User: How does a small helical binder cover a patch of leucines, isoleucines and aromatic rings while accommodating the polar and charged groups among them? The target is a type 11 methyltransferase from the Parcubacteria group.

Target sequence: MKSIGPSQYRIFRKLYKNAAKEMCKDCADFVLPNSKILDFGCGSGTVGKEFEIFFNGEILGVDVIDNRIEDMKFIKYNGEDLSFLESNYFDITLINFVLHHCKNPKELLKEIRRVSKGTIILYENLPEGPLSKIMCFLHGVSFAKLFQKNKETGKFFTKKEWEDIFKELGLEVIHSKKVSAWFNPMKEHLFILKKGV

Starting minibinder: SLARLFSLLFYLSFSFTDKAEEFFERRDENGDDDGDEEDFRRFLRRRADFAERTLRRFGVSEKDRALLRFIFFWFVVDTLRFR

Backbone model:
Amino acid sequence: MKSIGPSQYRIFRKLYKNAAKEMCKDCADFVLPNSKILDFGCGSGTVGKEFEIFFNGEILGVDVIDNRIEDMKFIKYNGEDLSFLESNYFDITLINFVLHHCKNPKELLKEIRRVSKGTIILYENLPEGPLSKIMCFLHGVSFAKLFQKNKETGKFFTKKEWEDIFKELGLEVIHSKKVSAWFNPMKEHLFILKKGV
Amino acid sequence: SLARLFSLLFYLSFSFTDKAEEFFERRDENGDDDGDEEDFRRFLRRRADFAERTLRRFGVSEKDRALLRFIFFWFVVDTLRFR
């Protein structure tokens, strides 16, 4: 049966699956087998599906558009809140390069905190340095044009700005790691967060 | 100068985005076939050739062209990788 996702994801599927496997390895010390995992902003589903396989977990994908090329449980939502999801339900909440495309990223992260039992995995691009700022800007504009039809170009926060947001929301950073190669102009960073007291 | 190189990067990135929109809209309308991978490689070759001609026309050195091709490759991969 043919996949029904956008052609760009199918063309790059192997590359993206390999990247997703590396993400699973980077998260392995923080994810227990058989965890209930929320993939917030799941996109093509490639990362969420790989987490489901790698950790023998139960994944639920949530996005404003259904662009999946992988079979997985999915809910399309309105982009505003997660009121349809139960509080303290997911063992792991995965947010892979999504919040910089959201209109209200802090409010959405607050909702993610509510539905999480304790562990949140956040990947983001950090616009630190002149080249990285330019690349983040170009990424935001290109994404808005190709997927959001010029609605918003996105908001990229620095590492310190993210840390300030986490503190404000009562989220403790238990792991923080640069996950991009030194030569990659798109700086990629992993935060693993725990709900505070 | 550095400002000129960034301006060329912006121009090439926007040109790519316009052409990529055309390419993917056509494919998404048709439900996507296995032949799309070869067509996409041909599309990328044409974009790379356009970028190379543009950089040469503006007198960009071979070293700087190699750097901009590398940066542009990562831009394409990252732009298409995640939402």

Expert: It needs to bury greasy surface without stranding polar groups. All structures and outcomes here are inferred by computation, not measured.

User: The binder's Asp28 hydrogen-bonds to the target's Ser7, Asp33 has no steady partner, and Phe82 touches the target's Phe97. Is D28E, D33F and F82Y an upgrade?

Expert: No, a predicted downgrade, with no reliable placement. Longer Glu28 may misalign the hydrogen bonds, though any of the three could be responsible.

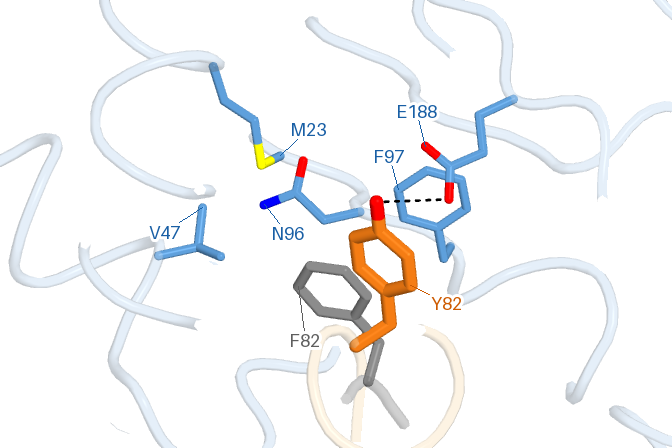
F82Y near the target's Phe97 and Glu188, with the old side chain gray, the new orange and target residues blue. In every panel, a dashed line is a polar contact in that particular model; the description keeps to bonds found in a majority of the models.

User: What would you expect from D28Y with W74Y? Asp28 holds the target's Ser7, and Trp74 lies against its Phe183, Asn184 and Pro185.

Expert: Expect weaker binding, likely. The pose is uncertain, perhaps from losing the carboxylate or burying a hydroxyl.

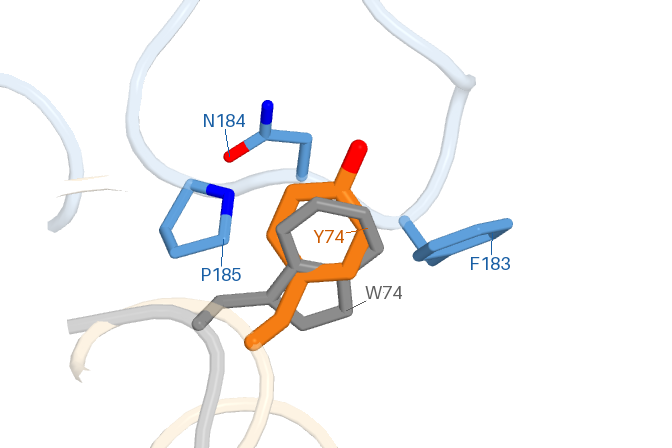
W74Y beside the target's Phe183, Asn184 and Pro185.

User: Phe6 touches the target's Ile134, Trp74 covers its Phe183 to Pro185, and Arg81 contacts its Tyr16 and pairs with Glu188. Would F6Y, W74F and R81G strengthen the grip?

Expert: Yes, predicted binding strengthens greatly, and this becomes the working design. Tyr6 and Phe74 keep their partners, while Gly81 only grazes the target's Tyr9 and Tyr16. The binder shifts, bringing Ala20 onto the target's Leu146 and Arg41 onto Ile11, and losing the Glu25 salt bridge and an Asp28 hydrogen bond. Shedding bulk may allow better seating, but no mutation can be credited alone.

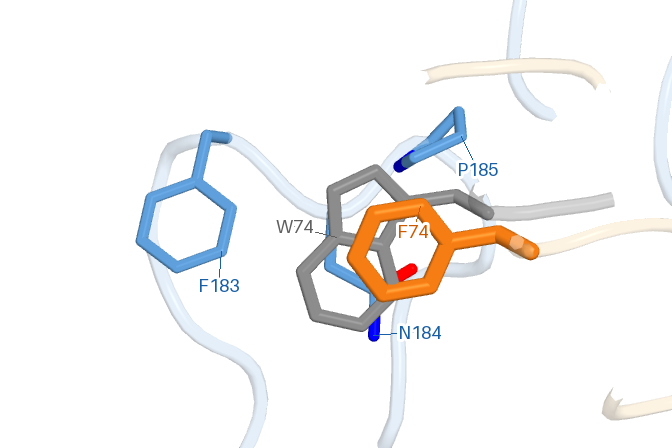
W74F beside the target's Phe183, Asn184 and Pro185.

User: Glu37 rests on the target's Ile11. With E37D, does the binder hold on any differently?

Expert: Yes, it is predicted to lose hold badly, with no settled pose. Aspartate keeps the charge but is one carbon shorter, so reach probably matters.

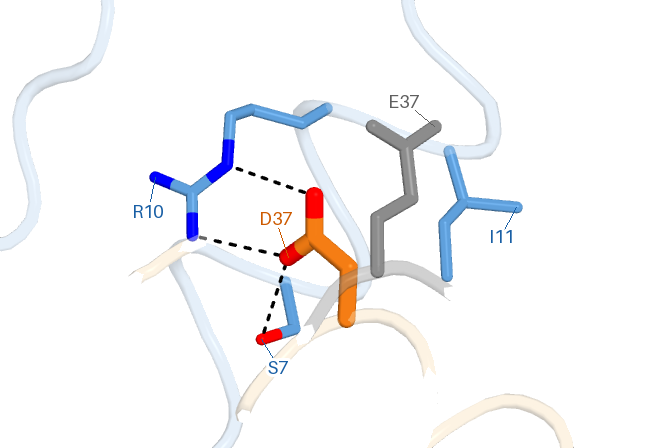
E37D near the target's Ser7, Arg10 and Ile11.

User: Leu9 meets the target's Leu138, and Val77 its Phe12, Leu15 and Tyr16. Is L9Y with V77I an upgrade?

Expert: No, a large predicted downgrade, without convincing docking. Both add bulk, possibly crowding snug contacts.

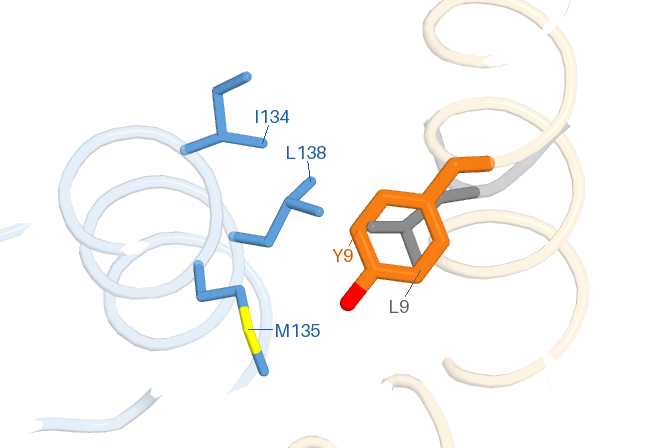
L9Y near the target's Ile134, Met135 and Leu138.

User: What should I expect from F10M, E37S and F75Y? Phe10 covers the target's Ile134 and Leu138, Glu37 its Ile11, and Phe75 its Leu138, His139 and Ser142.

Expert: Expect much weaker binding and no dependable pose. Shortening residue 37 may suffice, obscuring what the ring changes do.

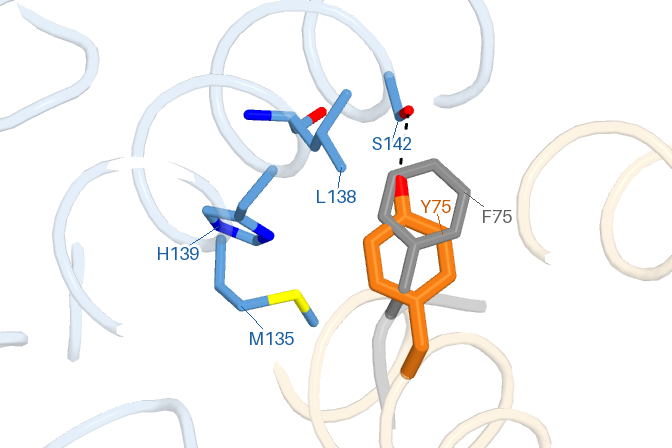
F75Y near the target's Leu138, His139 and Ser142.

User: Ser13 touches the target's Leu138, and Phe40 its Ser7, Gln8 and Ile11. Would S13F with F40Q tighten the grip?

Expert: No, the modelled grip weakens sharply and placement becomes doubtful. A ring may not fit at 13, and glutamine offers less greasy surface at 40.

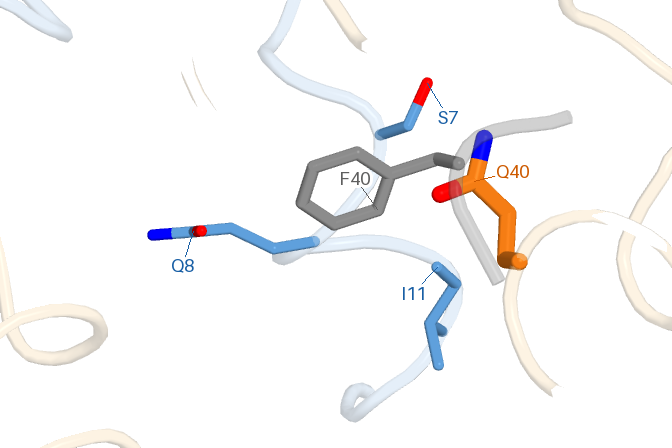
F40Q near the target's Ser7, Gln8 and Ile11.

User: Asp36 brushes the target's Ser7, Phe74 covers its Phe183 to Pro185, and Gly81 skims its Tyr9 and Tyr16. Do D36E, F74I and G81N change the hold?

Expert: Yes, the predicted hold is far poorer, with no clear pose. Losing the flat ring or refilling the space at 81 could explain it.

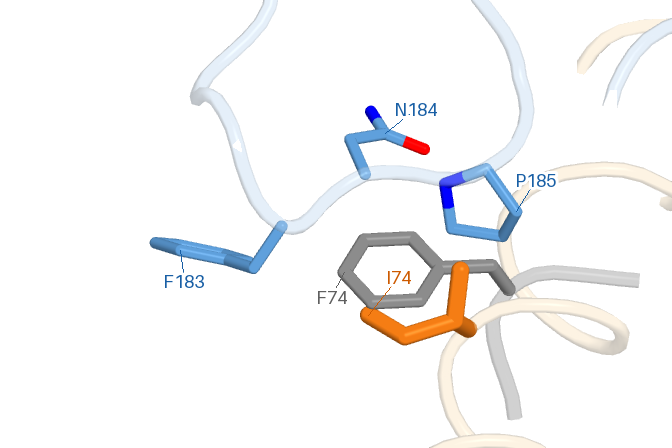
F74I laid onto the working design's pose, beside the target's Phe183, Asn184 and Pro185.

User: Glu37 touches the target's Ile11, and Asp78 sits near its Glu188. Arg83 pairs with that glutamate, touches Phe97 and makes backbone hydrogen bonds with the target's His100, His101 and His139. Are E37Q, D78E and R83E an upgrade?

Expert: No, a steep predicted downgrade, lacking a trustworthy pose. Reversing the charge at 83 plausibly turns attraction into repulsion, while 78 stays acidic.

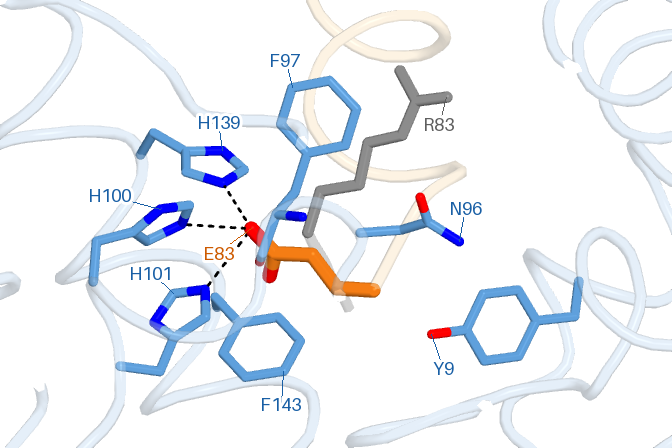
R83E near the target's Phe97, His100, His101 and His139.

User: Leu80 touches the target's Gln8, and Arg83 sits among its histidines. What would you expect from L80V with R83S?

Expert: Expect far weaker binding, with the placement unresolved. Serine cannot form arginine's salt bridge, and valine's shorter reach may contribute.

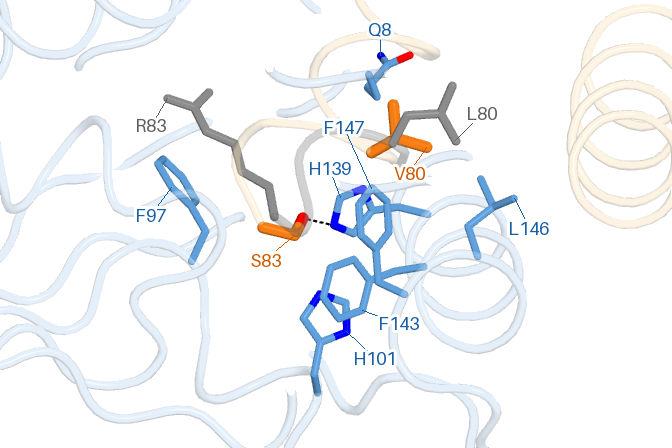
R83S and L80V near the target's Gln8, Phe97, His139 and Phe147.

User: Thr17 hydrogen-bonds to the target's Ser142 and touches its Lys145 and Leu146. Ile71 meets its Met135 and Pro185, and Leu80 its Gln8. Would T17I, I71F and L80V strengthen binding?

Expert: No, predicted binding weakens greatly, in a shifted pose. Phe71 adds the target's Leu131, Ile134 and Leu138, and Val80 moves to its Phe12 and Tyr16. However, Ile17 loses the hydrogen bond, and the binder's Leu9 and Ala20 lose their partners. New greasy contacts apparently cannot repay the disturbance.

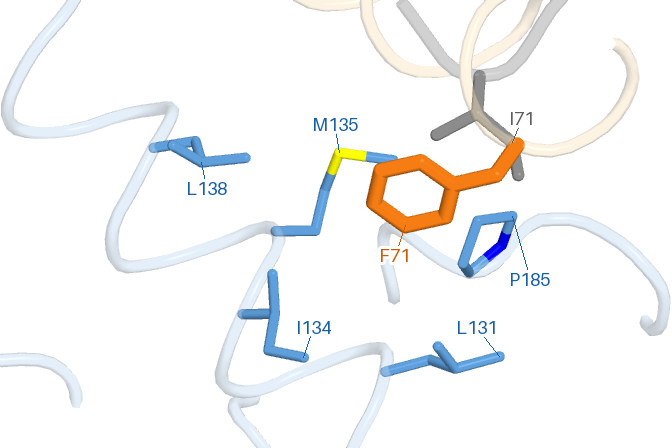
I71F near the target's Leu131, Ile134, Met135, Leu138 and Pro185.

User: Thr17 bonds to the target's Ser142, and Phe82 nestles against its Tyr9, Phe143 and Phe147. Does T17S with F82D alter the hold?

Expert: Yes, the computed hold drops steeply, leaving no credible pose. Serine keeps a hydroxyl, so replacing a ring with a charge among aromatics seems the likelier cause.

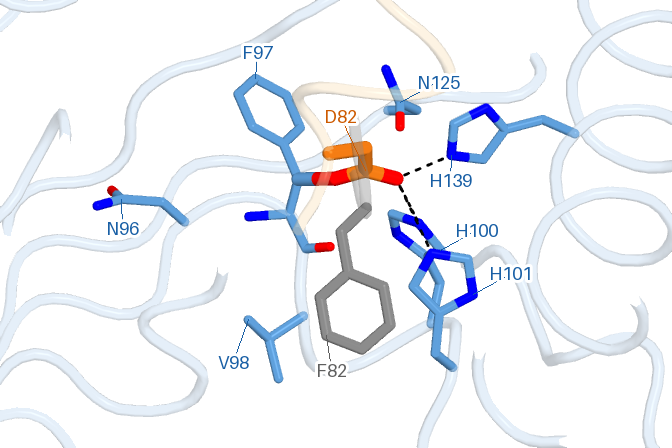
F82D near the target's Phe97, His100 and His139.

User: Is F82K with R83S an upgrade? Phe82 has those aromatic partners, and Arg83 pairs with the target's Glu188.

Expert: No, a large predicted downgrade, and docking is uncertain. Lysine may suit aromatic surroundings poorly, but R83S confounds the comparison.

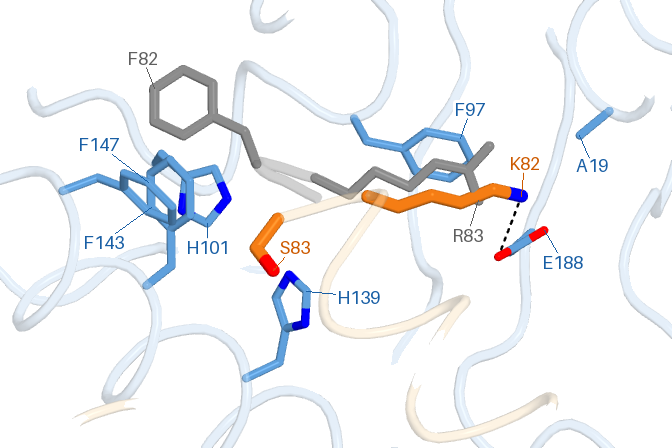
R83S and F82K near the target's Phe97, Phe143, Phe147 and Glu188.

User: Ser13 touches the target's Leu138, Glu21 pairs with its Lys145, and Thr79 hydrogen-bonds to its His139. What would S13Y, E21I and T79I do?

Expert: Expect much weaker binding, with no firm placement. The isoleucines cannot make those polar bonds, and another ring at 13 may be too bulky.

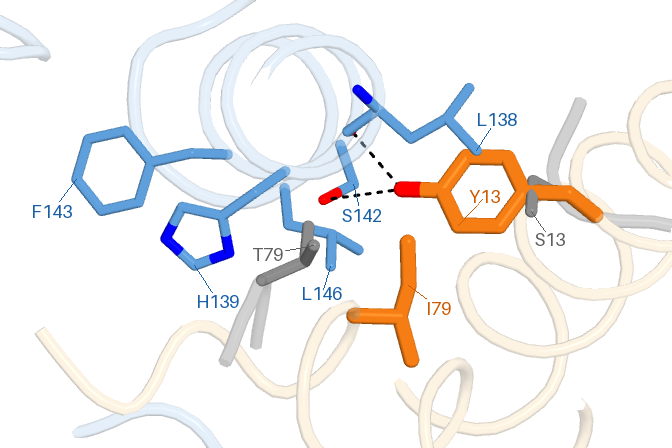
T79I and S13Y near the target's Leu138, His139 and Ser142.

User: Asp78 lies close to the target's Glu188, a like charge. Would D78K strengthen the grip?

Expert: Yes, predicted binding strengthens, and D78K joins the working design. Lys78 hydrogen-bonds to the target's Asn125 and lies along its His139 and Met186. Nearby, Leu80 gains the target's Phe147, while Phe82 leaves its Tyr9 and Phe143 and makes a backbone bond with Tyr16. Glu21 also pairs with the target's Lys151. Relieved repulsion and lysine's reach probably both help.

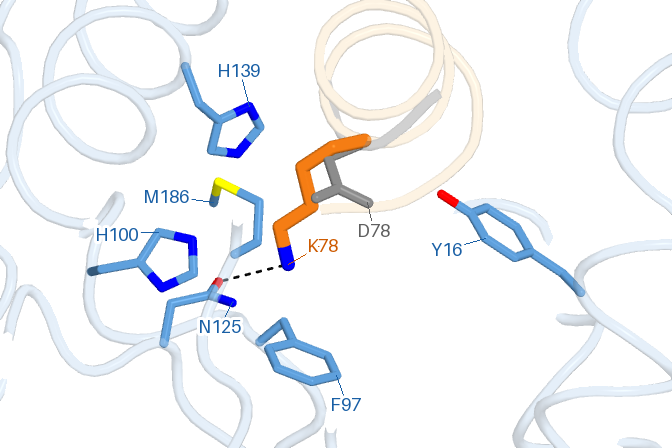
D78K near the target's Asn125, His139 and Met186.

User: Ile71 touches the target's Met135 and Pro185, and Leu80 its Phe147. With I71G and L80V, does the binder hold differently?

Expert: Yes, the modelled hold is far weaker and the pose unreliable. Glycine removes packing and may loosen the helix. Valine at 80 accompanies large losses each time, though never alone.

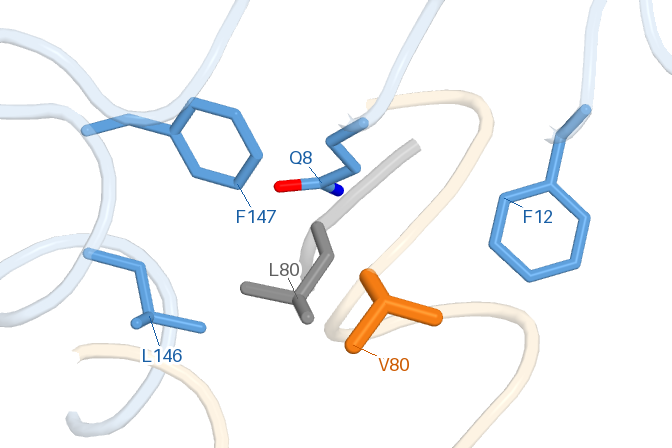
L80V near the target's Gln8, Phe12, Leu146 and Phe147.

User: Neither Arg47 nor Arg69 steadily touches the target. Is R47E with R69L an upgrade?

Expert: Yes, a predicted upgrade, and both are kept. Neither new residue makes steady contact, and Glu21 loses its bridge to the target's Lys151, so contacts don't explain the gain.

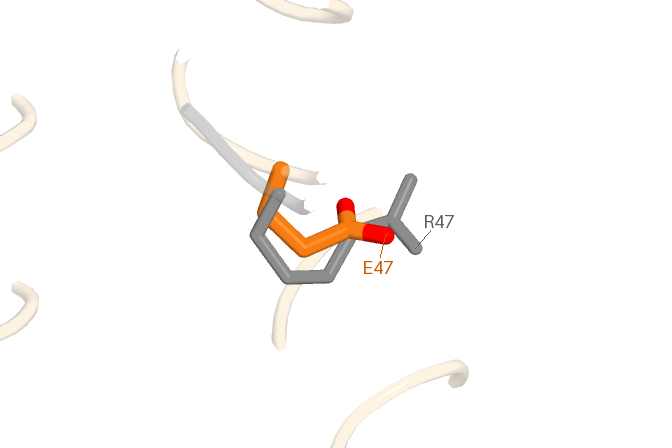
R47E, with no target residue close enough to draw.

User: Which design comes out best, and what does this target want?

Expert: That last mutant, carrying F6Y, R47E, R69L, W74F, D78K and R81G, is predicted to bind far better than the start, with a confident interface.

Final sequence: SLARLYSLLFYLSFSFTDKAEEFFERRDENGDDDGDEEDFRRFLRREADFAERTLRRFGVSEKDRALLLFIFFFFVVKTLGFR

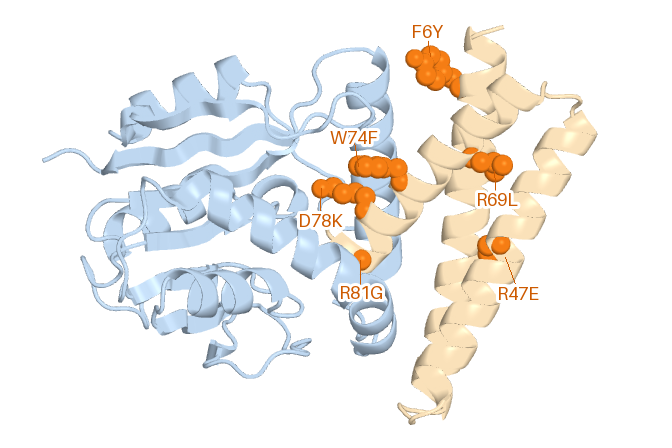
The final complex, target pale blue and binder pale orange, with side chains changed from the start as orange spheres.

The predictions favor greasy binder residues at 9, 10, 14, 71 and 75 around the target's Ile134, Met135 and Leu138, with a small residue at 13. They favor phenylalanine at 74 against the target's Pro185, and Glu37 and Phe40 over its Ile11. At the binder's tail, Leu80 and Phe82 meet target aromatics beside a compact Gly81.

The favored polar anchors are Thr17 to the target's Ser142, Glu21 to its Lys145, Lys78 to its Asn125, Thr79 to its His139, and Arg83 among its histidines.

They disfavor acids near the target's Glu188, shortening residue 37, rings at 13, charge at 82 and greasy replacements for the polar anchors. Only the lessons of E37D and D78K rest on single mutations; the others are inferred from combinations and modelled contacts.